User: What is the target, and where does the binder sit on it?

Reply: It is a ParE-like toxin domain-containing protein from a Poribacteria bacterium, and the sequence may cover just one domain. The binder, a nanobody, sits on a site made largely of loops, with neighboring pieces of helix and strand.

User: Here are the sequences, each numbered sequentially along its chain, with no antibody numbering scheme.

Target: MNNSQFEHIRNQKFITLLRKLPTHIQRRAAKQFQILQDHPLYPSLHFKKVSGLWSLRITDDYRALGYEENGTIIWFWIGKHDEYERRI

Starting nanobody: EVQLVESGGGLVQPGGSLRLSCAASDYIVRIDDAGWYRQAPGKGREFVAAIFGGDGTLYADSVKGRFTISRDNSKNTVYLQMNSLRAEDTAVYYCAATLEDDRDSLYWGQGTQVTVSS

Here is the predicted structure of the unmutated complex.
């Protein structure tokens, strides 16, 4: 197994939401998750735990949310910043 | 300029323990998010563990259950407790952190050597 990996799972609700977003946001999300895998402290990620949820910045206007379960982060939501603020 | 200073590395037998520390050189600046990366000879740098200013920790799968990251805000210091050490943990360990005043920059320490050998 790759020693540098930690588990992130994007569940079906996340995938459904992601597919509805503009293509450039979908590409940016893929890039941010790729960076997160190897470099969780990378500053543009704004990766942190807020109100019991893990938060990841996709762009200025888009965020992703995940919950932790047994050492794995389950990403269940992606959307615009104003809805993100109502969820945290 | 702010520098992060690691300490606590050394030589240890397999199964042993070490505790690494990381402190900022300037007591005025506060560490926000922090973590540890490591680099073994001939390999790329890899993530080990992180602790976040907003609460939360993250570990690479290879160290889960053996390593614990923690912090003491009164000392502006981050720690990595390493237990059940294996030869594969041999590497230079680097502290990395963001600062409350400058969350767009990542600061690095100079590294501390950890060697696990019989």
């Amino acid at each position: 197994m790759n020693n540098s990996q930690f588990e992130h799972i994007r569940n079906q609700k996340f995938i459904t939401l992601l597919r509805k977003l503009p293509t450039h946001i979908q590409r940016r999300a893929a890039k941010q998750f790729q960076i997160l895998q190897d470099h969780p402290l990378y500053p543009s990620l704004h990766f942190k735990k807020v109100s019991g949820l893990w938060s990841l910045r996709i762009t200025d206007d888009y965020r992703a949310l995940g919950y932790e379960e047994n050492g794995t982060i389950i990403w269940f939501w992606i959307g615009k910043h104003d809805e993100y603020e109502r969820r945290i | 300029e702010v520098q992060l200073v690691e300490s606590g590395g050394g030589l240890v037998q397999p199964g042993g323990s070490l505790r690494l520390s990381c402190a900022a050189s300037d007591y005025i600046v506060r560490i926000d998010d922090a973590g540890w990366y490591r680099q073994a000879p001939g390999k790329g740098r890899e993530f080990v563990a992180a602790i976040f200013g907003g609460d939360g920790t993250l570990y690479a799968d290879s160290v889960k259950g053996r390593f614990t990251i923690s912090r003491d805000n009164s000392k502006n210091t981050v720690y990595l407790q390493m237990n059940s050490l294996r030869a594969e943990d041999t590497a230079v360990y680097y502290c990395a952190a963001t600062l409350e005043d400058d969350r767009d920059s990542l600061y690095w320490g100079q590294g501390t050597q950890v060697t696990v050998s019989s």

What holds them together?

Reply: All structures and outcomes here are computed, and none has been checked by experiment. The binder's framework Tyr37 hydrogen-bonds to the target's His39 and Leu41 backbone. The binder's Phe52 and Leu58 in CDR2 cover a hydrophobic patch of target Phe6, Pro40, Leu41, Phe47 and Trp54, while its CDR3 Leu106 rests on target Leu41 and Pro43.

User: Each step mutates the running best. The first is Asp32Tyr, in CDR1. What happens?

Reply: Predicted affinity is essentially unchanged. The aspartate only grazes target Lys48, and the tyrosine finds no lasting partner. The starting design remains the running best.

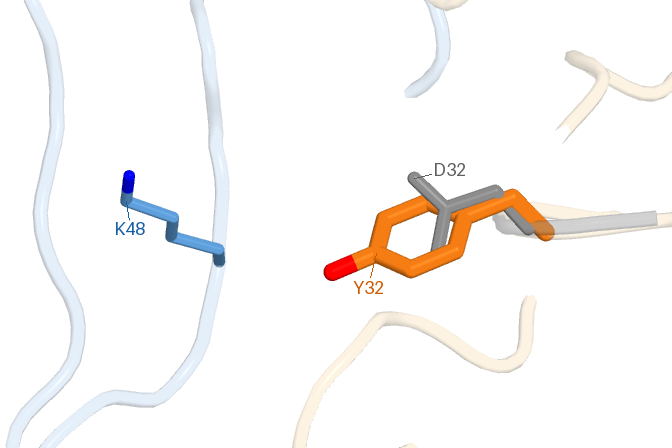
Asp32Tyr near target Lys48, with the old side chain in gray, the new one in orange and target residues in blue. Each close-up shows one of several predicted models, with close polar atoms joined by dashes; the text counts only contacts that most of the models share.

User: What about Asp32Tyr together with Asp33His, also in CDR1?

Reply: The pair is favored by the calculation and becomes the running best. Tyr32 still lacks a steady contact, and His33 brushes target Leu41, Phe47 and Lys48 as the aspartate did. Binder Asp55 now lies against target Lys49. Since Asp32Tyr alone is neutral, His33 seems to matter, perhaps by removing a negative charge beside hydrophobic residues, though its contacts show no clear reason.

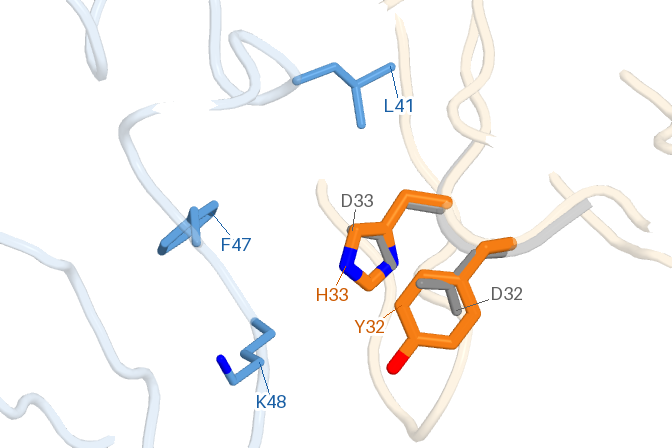
Asp33His and Asp32Tyr with target Leu41, Phe47 and Lys48.

User: And Leu58Met, in CDR2?

Reply: It is predicted to bind more weakly and is dropped. Leucine covers target Phe6, Pro40 and Phe47, whereas methionine meets Gln37 and Pro40 in a shifted pose. The binder's CDR1 gains contacts, but its Tyr37 loses packing on target His39 and its hold on Leu41, which may outweigh them.

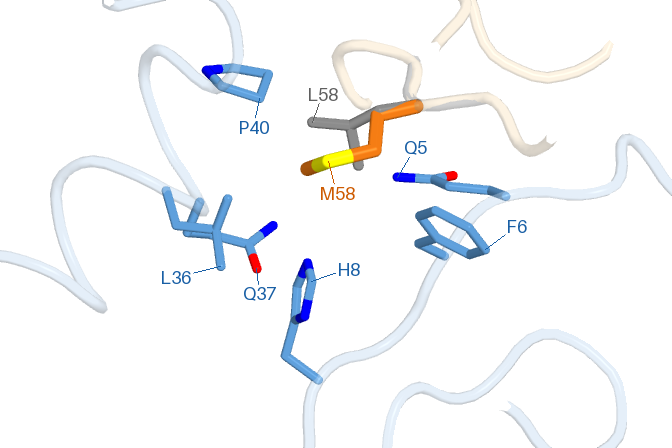
Leu58Met, with the old binder overlaid on the new pose, near target Phe6, Gln37 and Pro40.

User: Next come His33Asp, Gly56Ser in CDR2 and Arg103Pro in CDR3.

Reply: This set is inferior by the score, so the running best stays. Ser56 presses on target Lys49 and Trp54, which glycine only skims. Asp33 keeps just a faint contact with target Leu41, and Pro103, like arginine, hardly reaches target Pro43. Binder Asp55 also leaves target Lys49. Undoing His33 may contribute, but the mutations cannot be separated.

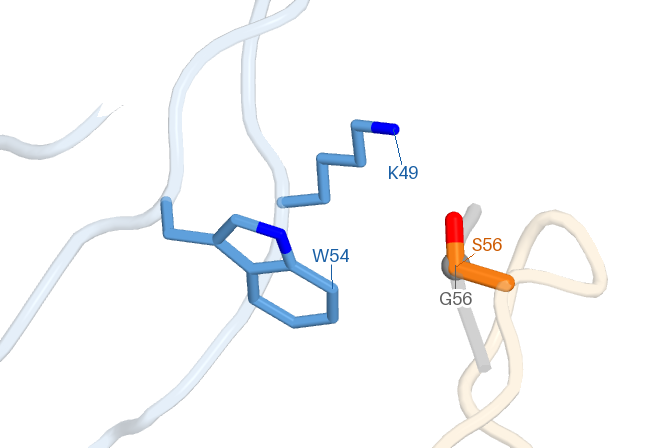
Gly56Ser beside target Lys49 and Trp54.

User: How does Asp55Gly in CDR2 fare?

Reply: The calculation is indifferent, and it is not kept. Aspartate leans on target Lys49, while glycine merely brushes Lys49 and Trp54, suggesting that the aspartate's contact is worth little.

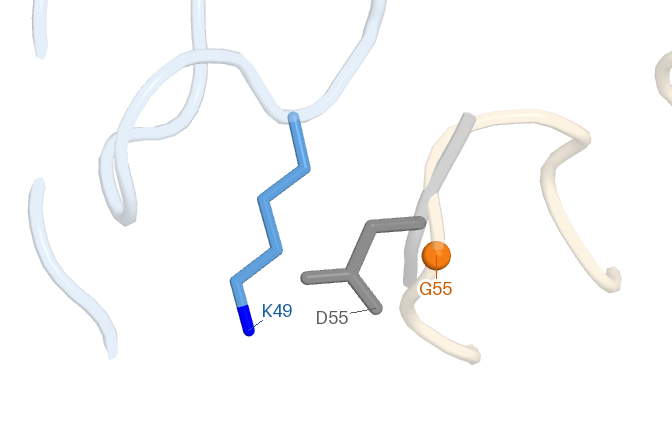
Asp55Gly beside target Lys49.

User: What of Phe52Ile, Leu58Asn and Arg103Phe?

Reply: Predicted affinity falls sharply, and the set is discarded. The pose shifts: Ile52 trades target Leu41 for Phe6 and Pro40, Asn58 leaves the hydrophobic patch for target Gln5, and Phe103 reaches target His46 and Lys48. Binder Tyr37 loses its hydrogen bonds to target His39 and Leu41. That loss and a polar replacement for leucine are plausible causes.

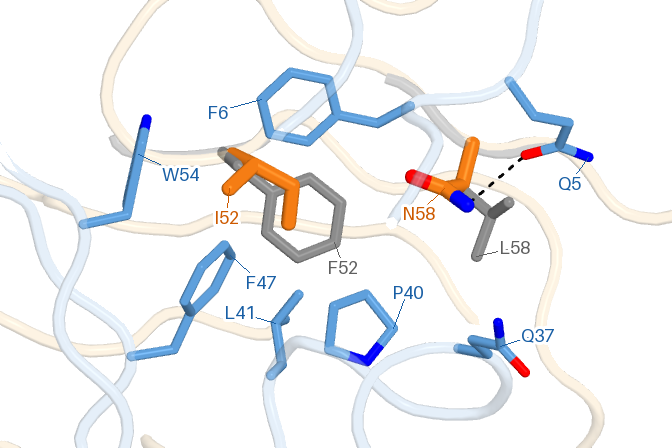
Phe52Ile and Leu58Asn, with the old binder overlaid on the new pose, near target Gln5, Phe6, Pro40, Phe47 and Trp54.

User: Now Gly56Asn, with Ser105Gly in CDR3.

Reply: These are strongly disfavored by the calculation and are not carried forward. Asn56 settles against target Lys49 and Trp54, while position 105 stays barely within reach of target Pro43. Binder Phe52 loses target Leu41, and binder Asp55 loses target Lys49. A side chain at 56 may displace CDR2, or the new glycine may loosen CDR3.

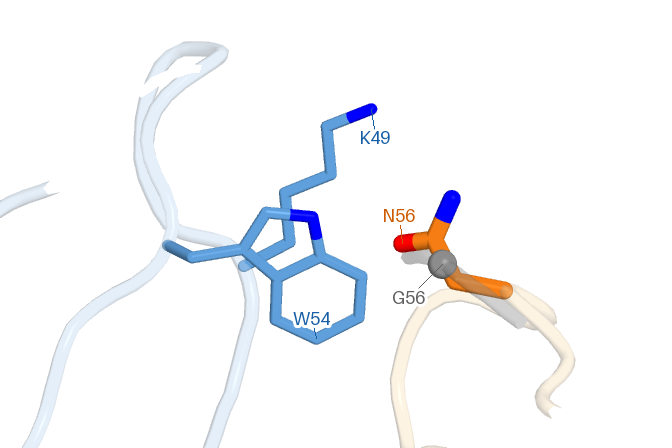
Gly56Asn beside target Lys49 and Trp54.

User: And Asp55Thr?

Reply: Predicted affinity holds about level, leaving the running best in place. Threonine has only a glancing contact with target Lys49, again suggesting that the aspartate's closer approach is dispensable.

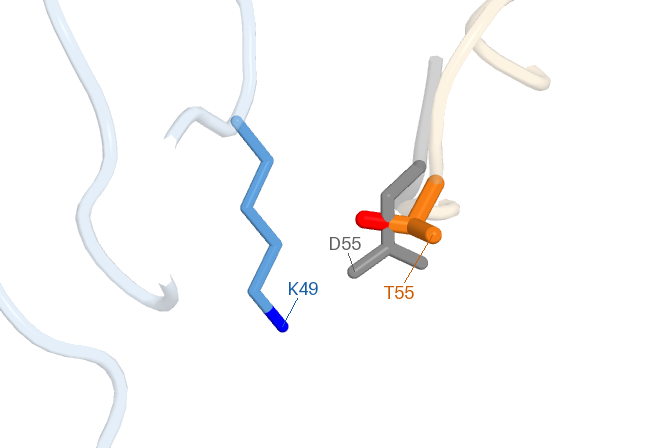
Asp55Thr beside target Lys49.

User: What do Ala34Phe in CDR1, Asp55Gly and Arg103Glu do?

Reply: Predicted affinity rises, and all three enter the running best. Arg103 only grazed target Pro43; in a shifted pose, Glu103 hydrogen-bonds to target His46 and forms a salt bridge with Lys48, packing against both. An acid suits that basic patch, though this step does not isolate it. Phe34, like alanine, scarcely meets target Leu41, and Gly55 gives up target Lys49. The binder's Tyr32 and His33 now rest on target Lys48 and Leu41, respectively.

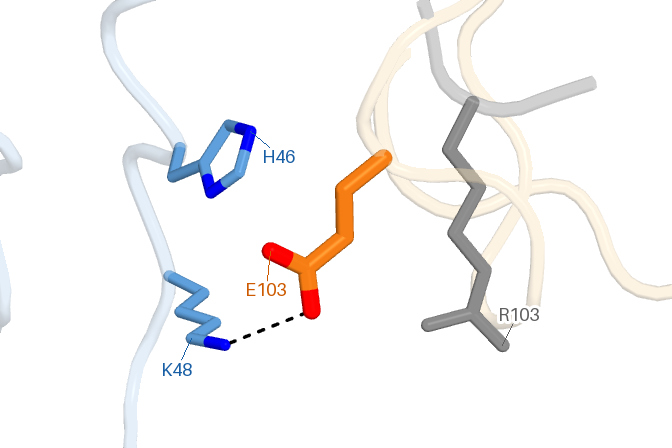
Arg103Glu with target His46 and Lys48.

User: Then Tyr32Phe, with Gly54Thr in CDR2?

Reply: The variant is inferior by the score and is set aside. Phe32 keeps the packing on target Lys48 but, lacking a hydroxyl, loses tyrosine's hydrogen bond to the Lys49 backbone. Thr54 bonds to that backbone instead, where glycine was barely in contact. The pose moves, however, and binder His33 and Leu106 lose target Leu41 and Pro43, respectively. Either mutation could be responsible.

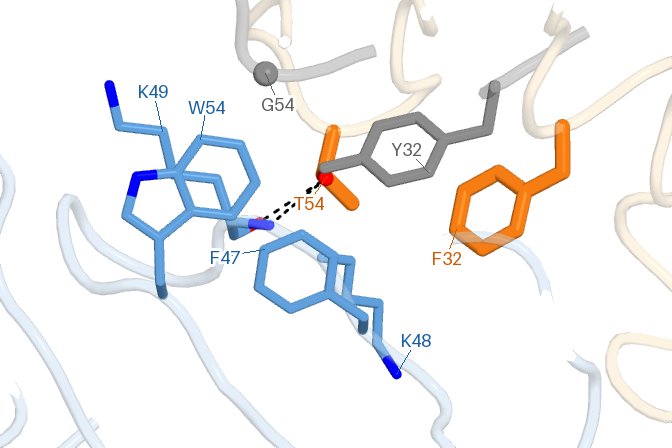
Tyr32Phe and Gly54Thr with target Phe47, Lys48, Lys49 and Trp54.

User: What about Phe34Gly alone?

Reply: It is predicted to bind more weakly, so Phe34 stays. Both residues barely reach target Leu41, yet packing disappears elsewhere: binder Tyr37 on target His39, binder Glu103 on target Lys48, and binder Leu106 on target Leu41. The phenylalanine probably supports the binding surface from within, which a flexible glycine cannot do.

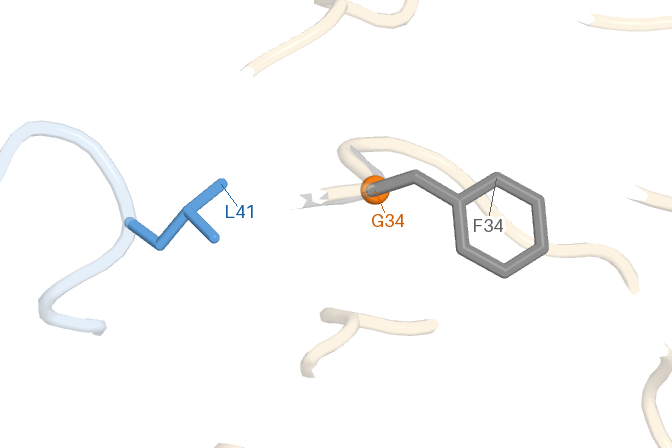
Phe34Gly near target Leu41.

User: And Asp101Tyr, in CDR3?

Reply: The calculation sees no real difference, and it is not adopted. Neither residue keeps a contact with the target. Binder Thr57 gains a hydrogen bond to the target's Ser4 backbone, without evident benefit.

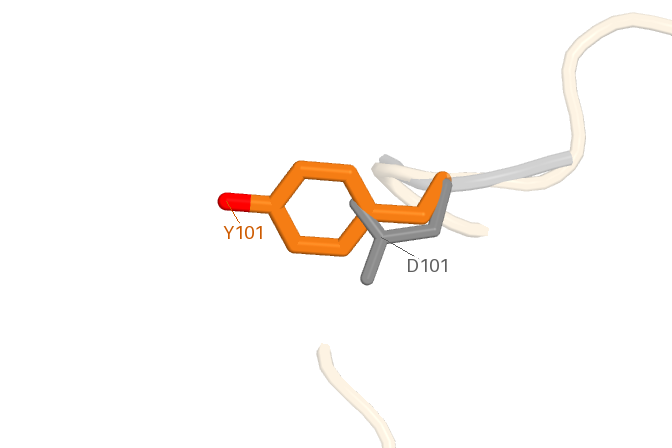
Asp101Tyr, with no target residue close enough to be drawn.

User: How does Leu58Met do on the current running best?

Reply: This time it is superior by the score and is carried forward. Leucine now sits on target Gln37 and Pro40; the longer, flexible methionine keeps both and reaches His8. Binder Thr57 also meets target Asn3 and hydrogen-bonds to the Ser4 backbone. Earlier, this mutation came with a pose shift and losses at binder Tyr37. Here the pose apparently already accommodates it.

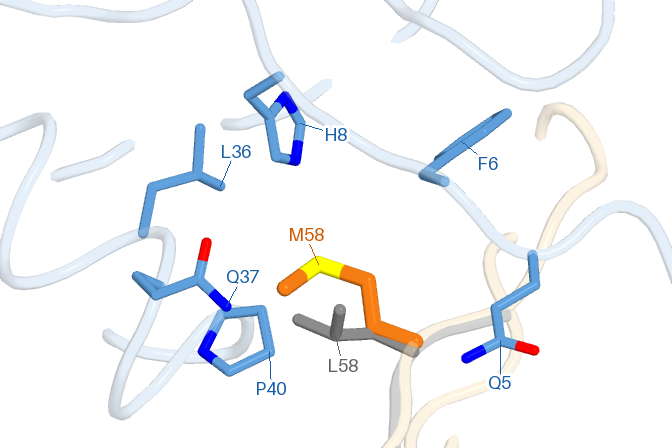
Leu58Met near target His8, Gln37 and Pro40.

User: Next is Phe52Tyr, with Thr98Arg and Asp104Ile in CDR3.

Reply: The design is predicted to bind much more weakly and is dropped. Tyr52 exchanges target Pro40 for Trp54. Arg98 gives up threonine's packing on target Leu41 and hovers near His46 and Lys48, where a positive charge is probably unwelcome. Ile104 cannot make aspartate's hydrogen bond to target His46. Any of these could contribute.

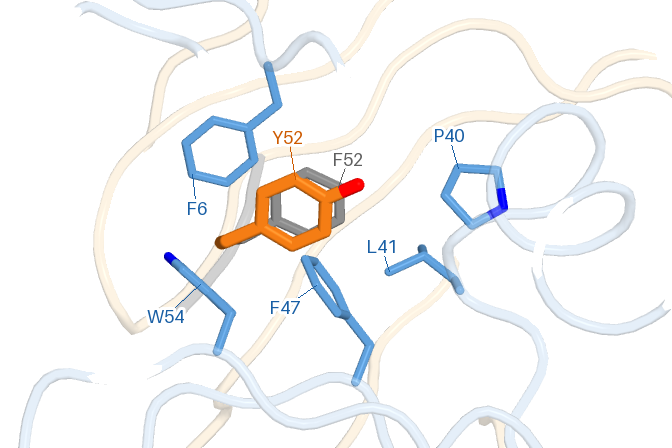
Phe52Tyr with target Phe6, Pro40, Leu41, Phe47 and Trp54.

User: What about Phe34Ile and Gly35Phe in CDR1, plus Ala96Met in CDR3?

Reply: The calculation heavily disfavors them, so the running best stands. The original residues all lie at the fringe of target Leu41. The variant has no reliable placement on the target, so its contacts cannot be read. Bulk at 35 and 96 may crowd the interface or the nanobody itself.

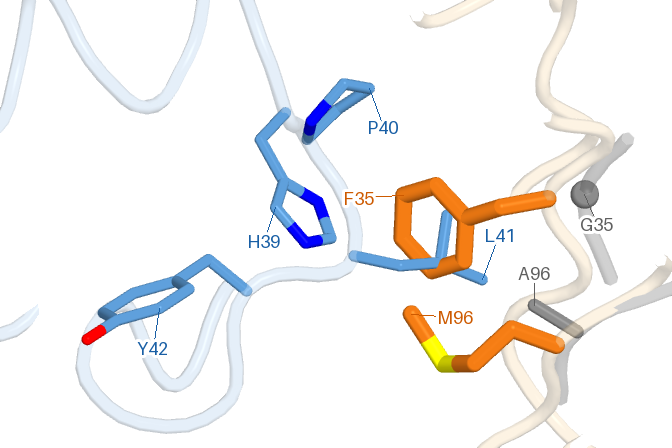
Gly35Phe and Ala96Met, overlaid on the earlier design's pose, near target His39, Pro40, Leu41 and Tyr42.

User: And Gly55Trp with Gly56Leu?

Reply: Predicted affinity falls steeply, and both glycines stay. Trp55 reaches target Glu68, and Leu56 lies on target Trp54, Gly71 and Ile73. However, the backbone hydrogen bonds from binder Gly56 to target Asn2 and from binder Thr57 to target Ser4 vanish. The new packing seems a poor exchange for pairing with the target's N-terminus.

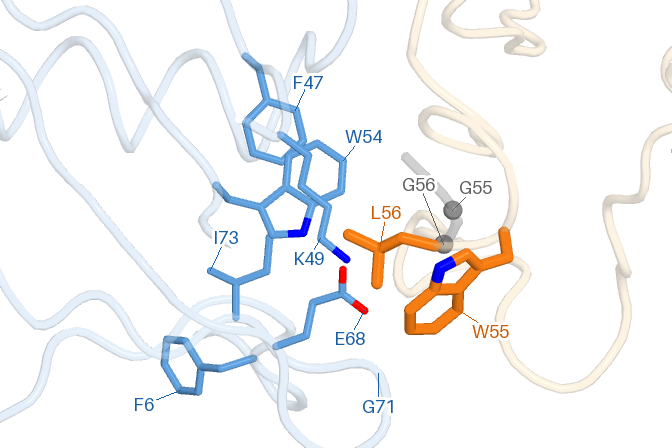
Gly55Trp and Gly56Leu near target Trp54, Glu68, Gly71 and Ile73.

User: How about Gly55Phe, with Ala97Val in CDR3?

Reply: They are far inferior by the score and are not kept. Phe55 lies against target Asn2 and Ser4, going beyond glycine's light contacts, while Val97, like alanine, only skims target Leu41. The contacts do not explain the drop.

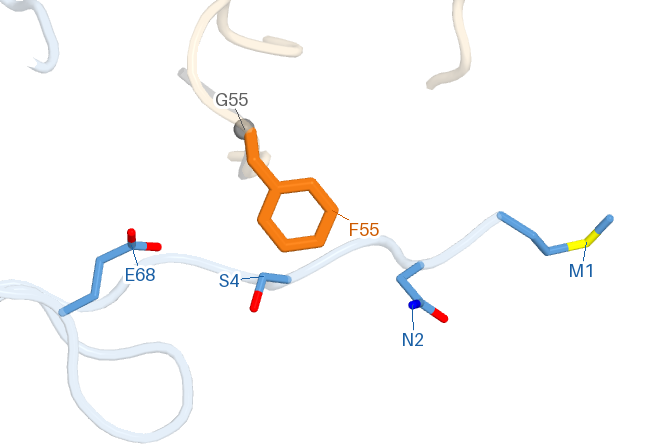
Gly55Phe near target Met1, Asn2, Ser4 and Glu68.

User: And Gly54Asn with Asp104Asn?

Reply: This pair is predicted to bind far more weakly and is discarded. Asn54 rests on target Lys49, which glycine only brushes, and binder Thr57 loses target Asn3. Asn104 retains the hydrogen bond to target His46 but lacks the charge. Lost electrostatic attraction or a strained CDR2 turn could be the reason.

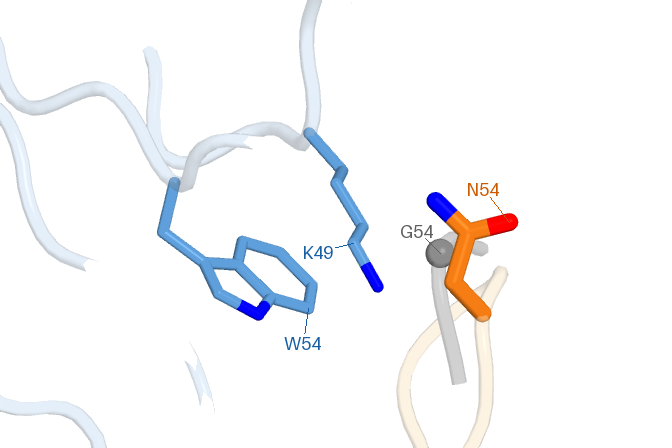
Gly54Asn beside target Lys49 and Trp54.

User: Which design is best overall?

Reply: The one carrying Asp32Tyr, Asp33His, Ala34Phe, Asp55Gly, Leu58Met and Arg103Glu. It is predicted to bind much more tightly than the start, with a confidently modelled interface.

Final nanobody: EVQLVESGGGLVQPGGSLRLSCAASDYIVRIYHFGWYRQAPGKGREFVAAIFGGGGTMYADSVKGRFTISRDNSKNTVYLQMNSLRAEDTAVYYCAATLEDDEDSLYWGQGTQVTVSS

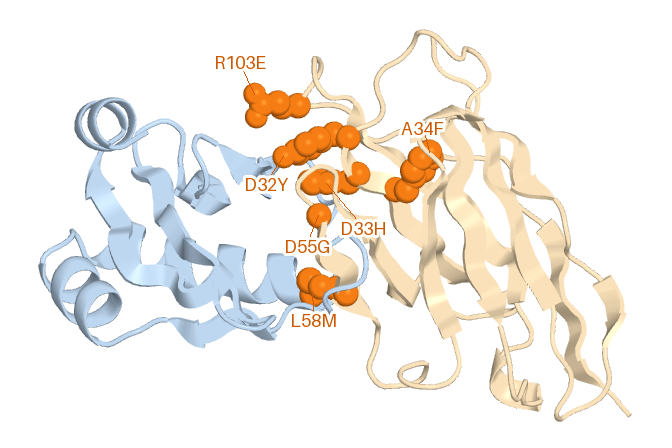
The final complex, with the target in pale blue, the binder in pale orange and side chains that differ from the start as orange spheres.

User: What does this target want from a binder?

Reply: The predictions favor hydrophobic cover for the target's Phe6, Pro40, Leu41 and Phe47, supplied by the binder's Phe52, Met58 and Leu106, with help from His33, Thr98 and its own framework Phe47. Methionine at 58 helps only in the later pose. Binder Tyr37 holds target His39, and Phe34 appears to brace the surface.

At the target's His46 and Lys48, the favored design offers acids, Glu103 and Asp104, while its Tyr32 lies along Lys48 and hydrogen-bonds to the Lys49 backbone. Its Gly56 and Thr57 pair with the target's N-terminal backbone.

The predictions argue against glycine at binder position 34. More tentatively, since these changes come only in combinations, they argue against replacing Phe52 or Asp104, adding side chains at 54 or 56, placing aromatics at 55, and adding bulk at 35 or 96 to 98. New contacts alone are a poor guide, as several disfavored variants gain them while losing established ones.